The binder, an antibody Fv, covers a patch of Actinomycetes glutaredoxin where strands meet flanking helices and loops, a surface that mixes hydrophobic side chains, charged groups and exposed backbone.

Target sequence: MDHQVLLLTRAGCGLCATAAATLDALAAELGMRWESVDVDIAAEGGQPALRAEYGDRLPVVLLDGVEHSYWEVDEAQLRKDLS

Starting binder: VH: EVQLVESGGGLVQPGGSLRLSCAASGFTFIGATLNWVRQAPGKGLEWVGEIRSKTQGGTTHYAESVKGRFTISRDDSKNSLYLQMNSLKTEDTAVYYCARSEPNVDRRFRLSVALDPWGQGTTVTVSS VL: DIVMTQTPLSLSVTPGQPASISCKSSQSLLPEIPLPSFNWVLQKPGQSPQRLIYEYSKLESGVPDRFSGSGSGTDFTLKISRVEAEDVGVYYCMQALTLPTFGQGTKLEIK

In silico complex, binder last:
Amino acid sequence: MDHQVLLLTRAGCGLCATAAATLDALAAELGMRWESVDVDIAAEGGQPALRAEYGDRLPVVLLDGVEHSYWEVDEAQLRKDLS
Amino acid sequence: EVQLVESGGGLVQPGGSLRLSCAASGFTFIGATLNWVRQAPGKGLEWVGEIRSKTQGGTTHYAESVKGRFTISRDDSKNSLYLQMNSLKTEDTAVYYCARSEPNVDRRFRLSVALDPWGQGTTVTVSS
Amino acid sequence: DIVMTQTPLSLSVTPGQPASISCKSSQSLLPEIPLPSFNWVLQKPGQSPQRLIYEYSKLESGVPDRFSGSGSGTDFTLKISRVEAEDVGVYYCMQALTLPTFGQGTKLEIK
Repeated sequence: MDHQVLLLTRAGCGLCATAAATLDALAAELGMRWESVDVDIAAEGGQPALRAEYGDRLPVVLLDGVEHSYWEVDEAQLRKDLS
Repeated sequence: EVQLVESGGGLVQPGGSLRLSCAASGFTFIGATLNWVRQAPGKGLEWVGEIRSKTQGGTTHYAESVKGRFTISRDDSKNSLYLQMNSLKTEDTAVYYCARSEPNVDRRFRLSVALDPWGQGTTVTVSS
Repeated sequence: DIVMTQTPLSLSVTPGQPASISCKSSQSLLPEIPLPSFNWVLQKPGQSPQRLIYEYSKLESGVPDRFSGSGSGTDFTLKISRVEAEDVGVYYCMQALTLPTFGQGTKLEIK
């Protein structure tokens, strides 16, 4: 079953860079696709909902639109949920 | 206003090389995934490849028909996307479009991706 | 790769009559919910492609409400309730859940 993995980020966020690197490595290993959205860019582009909901605890990983983790990637749980 | 403008098309012989450019404005380029799509004369649209944002590792993916011959790159300081085409074949004759992957979220925070906007296209003709 | 199959490939319609274009994906774009990464693109004669419908059913700004999109899983439909001369062109379905793929296109002409 295919899943959507979405990382919510903000510019200049060190934890966001670490989370992105983790997801990039997982994507290479598992052959999965993931997406990234900067919540400030999205809000400036007329889509403020992600910043309103998640902007206080970035980075956030959403799996199929549902919060899976924040501040870091829960790699063990994500591997289990993607299988 | 969001715009994409392609350039660099022309006539080239089989086996030749050509580099296309796409200049972007009106959006935050560094955060976007960019695509090349082509259309052979009288034919439908064919996705050529993508380059992801720096956050996503700047990763590229290609259609099988061009893998190993085409290279997509970006220069975020110039808001520019490039397509280096090597070992060109007559089958590569097409109008080449650049297009932005536009993310949108629904009320359940599921991501939707579409191609918007599209550029006007630049024509590549590969002929002896 | 997800294969997108359009029917018909060509459609000739009397002005004022309805039109319907079908697109089928080779796999579900989401198992239980219509996938929002399904889109319709219109290429009018002599123009570049333009987004017409995104999230399978949402009209791009400026698109008349005589256009509608619907679908689920693998089966998607574009409808025009009353075809007008300005609607001529080639309609492509596409998905961007994975690496983007397009249908073959449906050429709409006025009879």

Binder residues are marked HC (heavy chain) or LC (light chain) and numbered sequentially along each chain; unmarked residues belong to the target. Each mutant is compared with its parent, the best design so far. All structures and binding changes are computed, and none is measured in the laboratory.

## Mutant 1: LC position 37

What LC p.Ser37His does, in the prediction, is reduce binding. The serine has no steady contact with the target, and the histidine only grazes Gln4. Meanwhile HC Pro103 loses its packing against Val37 and LC Pro31 leaves Met1, so the larger ring may disturb how the loops sit. The serine stays.

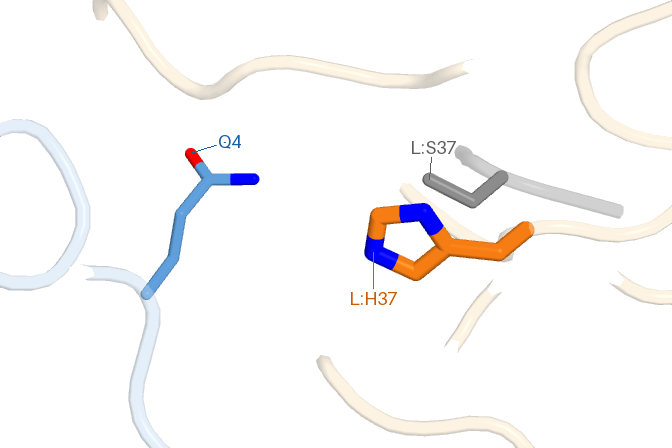
LC p.Ser37His is shown beside Gln4, with the old side chain gray, the new one orange and target residues blue. In every panel, a dashed line is a polar contact in that particular model; the discussion ignores those that don't recur across predictions.

## Mutant 2: LC position 98

For the binder carrying LC p.Thr98Glu, predicted association is strongly disfavored relative to the parent. The threonine lightly touches Arg33, a seemingly natural partner for glutamate, yet the mutant cannot be placed reliably on the target. Arg33 already pairs with HC Glu50, and a second acid may crowd that pair. The mutation is dropped.

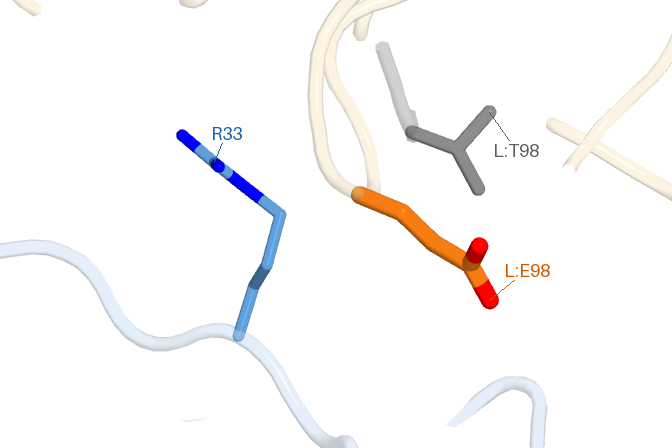
LC p.Thr98Glu is shown beside target Arg33.

## Mutant 3: HC position 109

Against the parent, HC p.Phe109Gly likely loses on computed binding. The phenylalanine, in CDR-H3, rests against Ala49, Leu50, Glu53, Tyr54 and Gly65, whereas glycine only skims Leu6, Leu62 and Gly65. LC Leu97 gains contact with Asp2 as LC Pro31 leaves Met1. Uncovering the largely helical patch probably explains the loss, and the phenylalanine is retained.

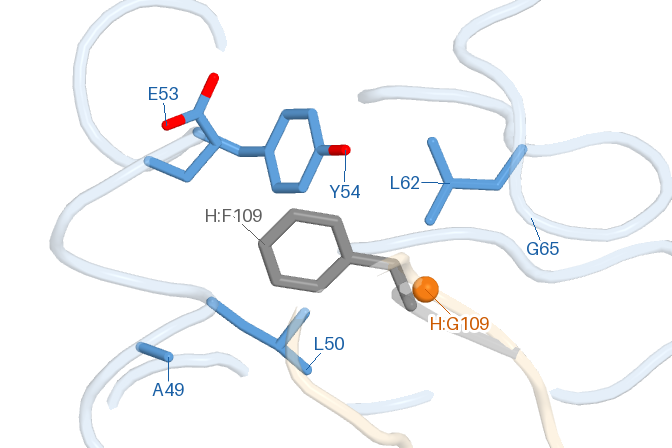
HC p.Phe109Gly is shown with target Ala49, Leu50, Glu53, Tyr54, Leu62 and Gly65.

## Mutant 4: HC position 110

With HC p.Arg110Tyr in place, the target is predicted to be engaged far worse than by the parent. The arginine makes only glancing contact with Gln4, Asp64 and Gly65, but the mutant has no dependable binding pose. Such light contacts do not explain so large an effect, although a positive charge near Asp64 may matter. The arginine stays.

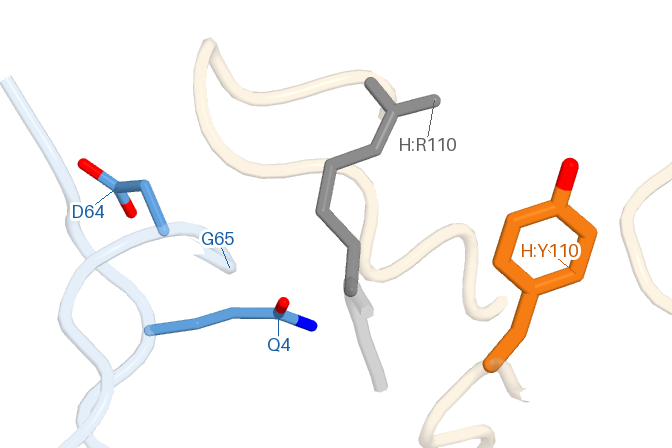
HC p.Arg110Tyr is laid onto the parent's pose near target Gln4, Asp64 and Gly65.

## Mutant 5: HC position 111

Modelled binding after HC p.Leu111Ser is greatly reduced. The leucine lies against Leu6 and Glu35 on the target's strands, while its backbone hydrogen-bonds to Gln4. With serine, no convincing complex emerges. A small polar side chain presumably cannot cover this surface, and the parent is kept.

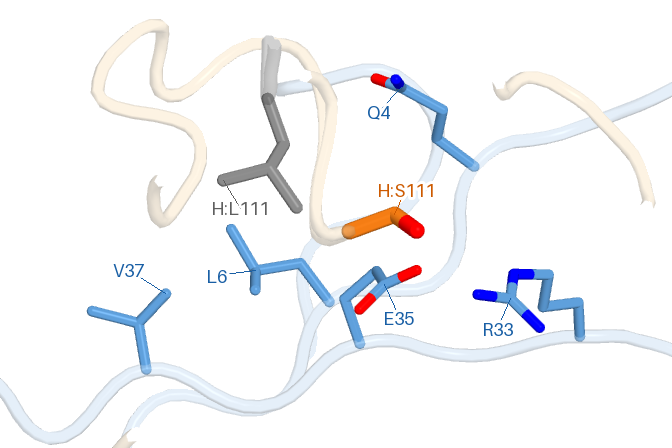
HC p.Leu111Ser is laid onto the parent's pose among target Gln4, Leu6, Arg33, Glu35 and Val37.

## Mutant 6: HC position 104

For HC p.Asn104Tyr, predicted binding is about steady. The asparagine lies against Gln47 and hydrogen-bonds to it, while the tyrosine merely brushes it. The contact between LC Pro31 and Met1 also disappears. These interactions appear to contribute little, but with no gain the mutation is not carried forward.

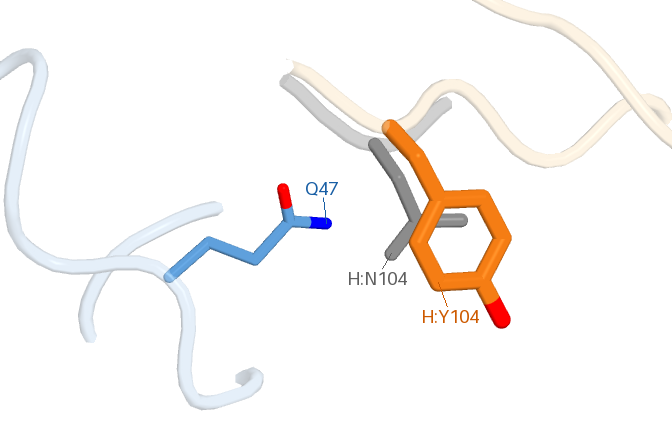
HC p.Asn104Tyr is shown beside target Gln47.

## Mutant 7: HC positions 103 and 105

What HC p.Pro103Asn and HC p.Val105Trp do together is sharply reduce predicted binding. In the parent, the proline meets Val37, the valine meets Leu50, and both backbones hydrogen-bond to Gln47. The double mutant's placement is uncertain. Tryptophan may be too bulky here, but the two effects cannot be separated, and neither mutation is kept.

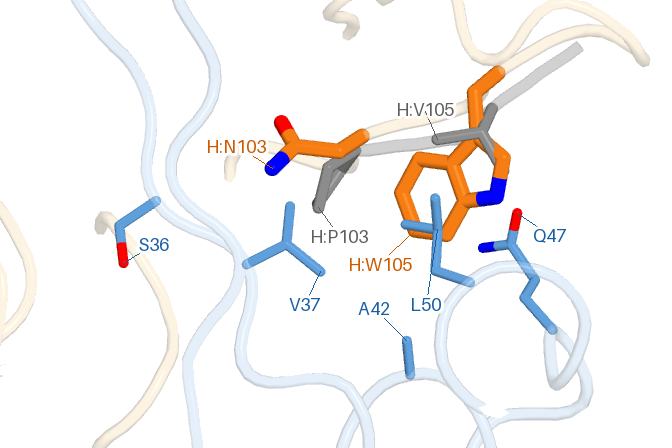
HC p.Pro103Asn and HC p.Val105Trp are shown with target Ser36, Val37, Ala42, Gln47 and Leu50.

## Mutant 8: HC position 55

For the binder carrying HC p.Thr55Ile, computed association is favored over the parent. The threonine, in CDR-H2, only just reaches Ala20, Trp34 and Ser36. Isoleucine settles against Ala17 and Ala20, whose methyl groups plausibly suit a larger, nonpolar partner. Although LC Pro31 loses contact with Met1, this mutant becomes the parent.

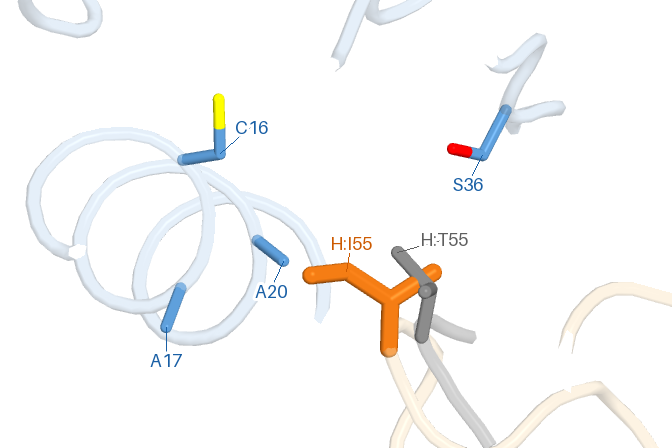
HC p.Thr55Ile is shown with target Cys16, Ala17, Ala20 and Ser36.

## Mutant 9: HC position 103

Against the new parent, HC p.Pro103Gln likely wins on predicted binding. The proline's packing against Val37 gives way to hydrogen bonds, from the glutamine side chain to the backbone of Ser36 and between its own backbone and Gln47. The long amide side chain seems well suited to reaching exposed strand backbone. The mutation is carried forward.

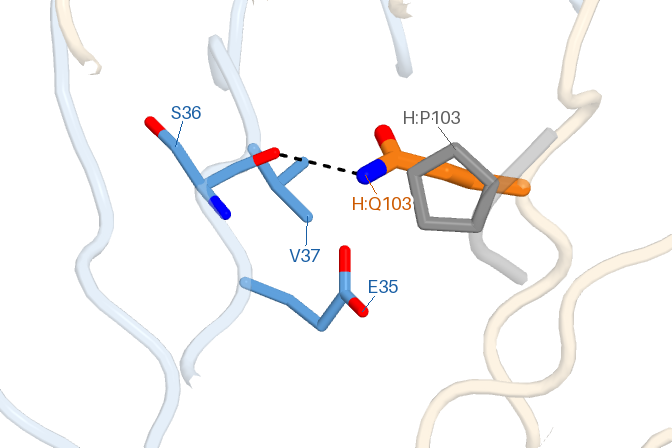
HC p.Pro103Gln is shown with target Glu35, Ser36 and Val37.

## Mutant 10: HC position 110

With HC p.Arg110Leu in place, the modelled engagement is far worse than the parent's. Where the arginine skirts Gln4, Asp64 and Gly65, the leucine presses against Leu6 and Glu35 and forms a backbone hydrogen bond to Gln4. These contacts belong to HC Leu111 in the starting design, suggesting that the loop slips by one residue. Since tyrosine also fares badly, arginine may help hold the loop in position. It is retained.

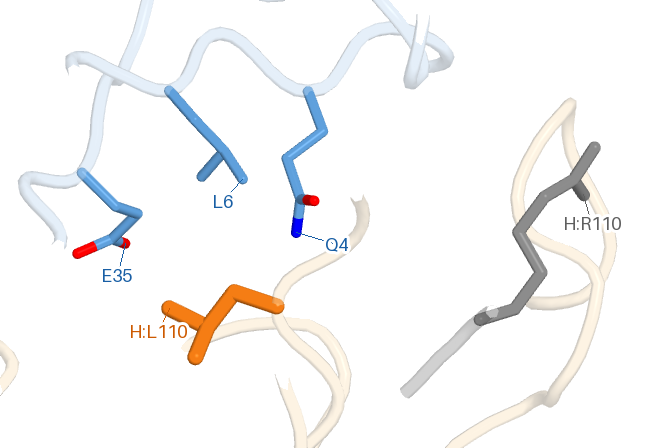
HC p.Arg110Leu is shown near target Gln4, Leu6 and Glu35, with the parent laid onto the mutant's pose.

## Mutant 11: HC position 105

Binding after HC p.Val105Asn is expected to be much reduced. The valine supplies a nonpolar contact with Leu50 and a backbone hydrogen bond to Gln47, whereas the mutant finds no trustworthy pose. Taken with the earlier tryptophan double mutant, this suggests a preference for a compact hydrophobic side chain. The valine stays.

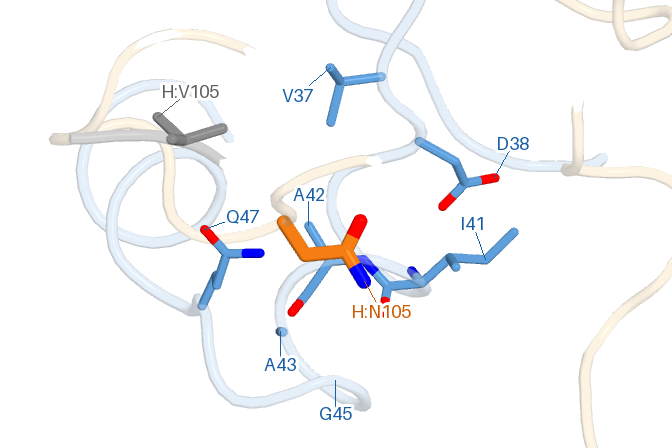
HC p.Val105Asn is laid onto the parent's pose near target residues including Val37, Ile41, Ala42 and Gln47.

## Mutant 12: HC positions 52 and 108

For HC p.Arg52Asn with HC p.Arg108Lys, computed binding is far lower. HC Arg52 forms a salt bridge with Glu35 and hydrogen-bonds to the Trp34 backbone, despite the like charge of nearby Arg33. HC Arg108 only grazes Gly65. The mutant has no well-defined placement. Losing the richer contacts of HC Arg52 is a plausible cause, but neither mutation is tested alone. Both are discarded.

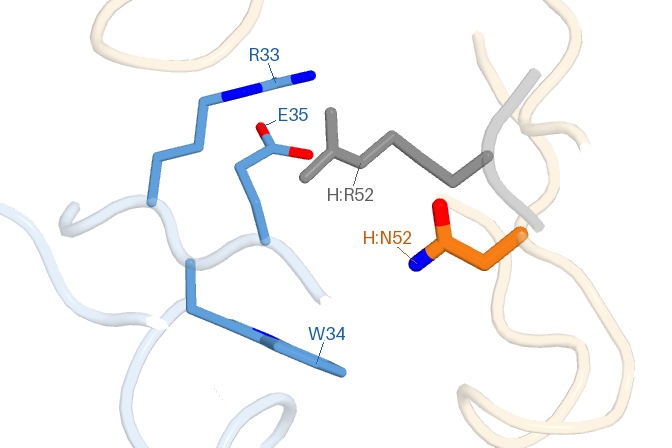
HC p.Arg52Asn is shown with target Arg33, Trp34 and Glu35.

## Mutant 13: HC positions 50 and 108

What HC p.Glu50Lys and HC p.Arg108Ser do is greatly weaken predicted binding. The glutamate's salt bridge to Arg33 is replaced by one from lysine to Glu35, while the serine, like the arginine before it, brushes Gly65. HC Arg52 leaves Glu35 and Arg33 to pair with Asp24 and lie against Trp34. HC Gln56 gains a hydrogen bond to Ser36, and HC Ile55 loses Ala17. The rearranged charge network may be less favorable, though losing HC Arg108 could also contribute. The parent stands.

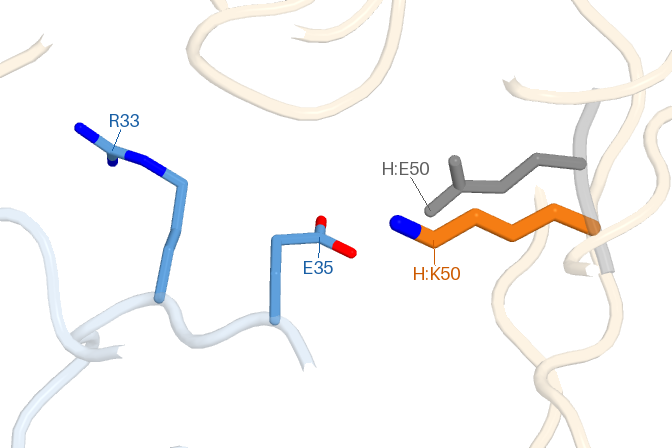
HC p.Glu50Lys is shown with target Arg33 and Glu35.

## Mutant 14: HC positions 57 and 104

For the binder carrying HC p.Gly57Ser and HC p.Asn104Ile, predicted association is favored over the parent. The serine lightly touches Asp24, where glycine has no steady contact. The isoleucine grazes Gln47, as does the asparagine in this parent. Elsewhere, HC Ile55 loses Ala17 and LC Ile33 loses Asp64. The contacts do not explain the gain, and neither mutation can take sole credit. Both are carried forward.

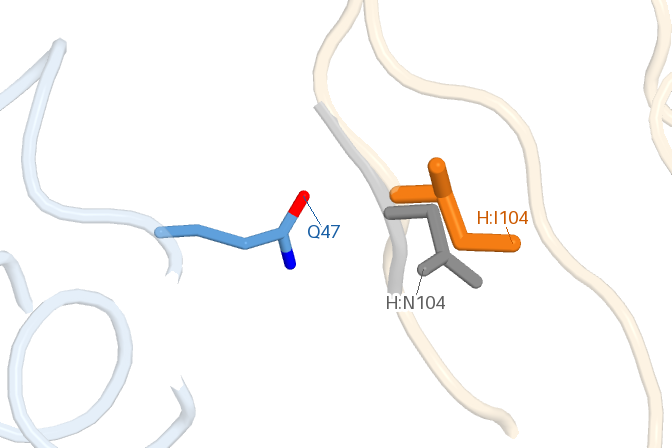
HC p.Asn104Ile is shown beside target Gln47.

## Mutant 15: HC position 109

Against the parent, HC p.Phe109Lys likely loses heavily on modelled binding. Lysine keeps the ring's contacts with Leu50, Tyr54 and Gly65, gives up Ala49 and forms a salt bridge with Glu53. However, the binder shifts, parting HC Glu50 from Arg33 and drawing HC Arg52 away from Arg33 and the Trp34 backbone. As with glycine, the missing aromatic surface seems costly, and the phenylalanine stays.

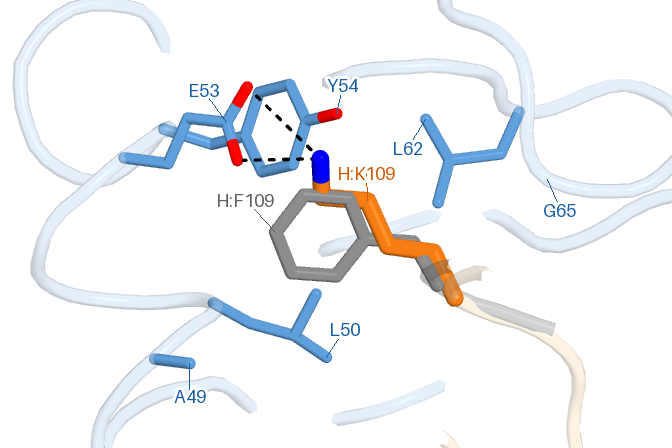
HC p.Phe109Lys is shown with target Ala49, Leu50, Glu53, Tyr54, Leu62 and Gly65.

## What the predictions favor

The best design is mutant 14, carrying HC p.Thr55Ile, p.Gly57Ser, p.Pro103Gln and p.Asn104Ile. It is predicted to bind far better than the starting binder, and its interface is modelled with confidence.

Final binder: VH: EVQLVESGGGLVQPGGSLRLSCAASGFTFIGATLNWVRQAPGKGLEWVGEIRSKIQSGTTHYAESVKGRFTISRDDSKNSLYLQMNSLKTEDTAVYYCARSEQIVDRRFRLSVALDPWGQGTTVTVSS VL: DIVMTQTPLSLSVTPGQPASISCKSSQSLLPEIPLPSFNWVLQKPGQSPQRLIYEYSKLESGVPDRFSGSGSGTDFTLKISRVEAEDVGVYYCMQALTLPTFGQGTKLEIK

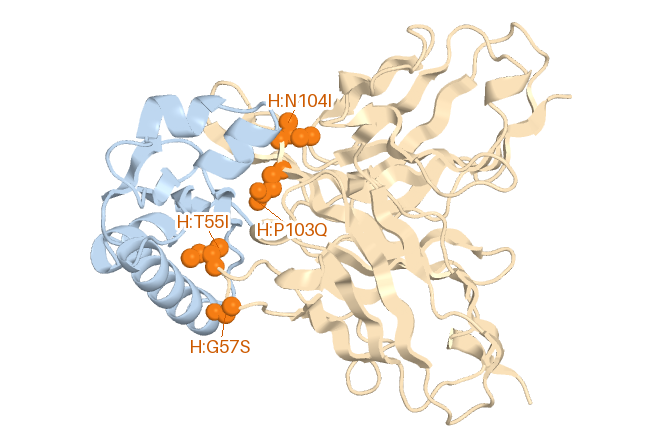
The final complex shows the target in pale blue and the binder in pale orange, with side chains changed from the start as orange spheres.

The predictions favor an interface carried mainly by CDR-H2 and CDR-H3. Its nonpolar contacts call for an aromatic ring at HC 109 against Leu50 and Tyr54, a compact hydrophobic residue at HC 105, leucine at HC 111 over the strands, and isoleucine at HC 55, which ends up against Cys16 and Ala20.

Among polar contacts, they favor glutamine at HC 103 to reach the Ser36 backbone, and arginine at HC 110 beside Asp64. They also support an acid at HC 50 for Arg33, arginine at HC 52 for Glu35, and HC Ser57 together with HC Ile104, though this evidence comes from double mutants.

Changes to avoid include making the hydrophobic anchors tiny or polar, placing tyrosine or leucine at HC 110, and introducing histidine at LC 37 or glutamate at LC 98. In these predictions, a new salt bridge is no bargain when the existing network around Arg33, Trp34 and Glu35 is disrupted.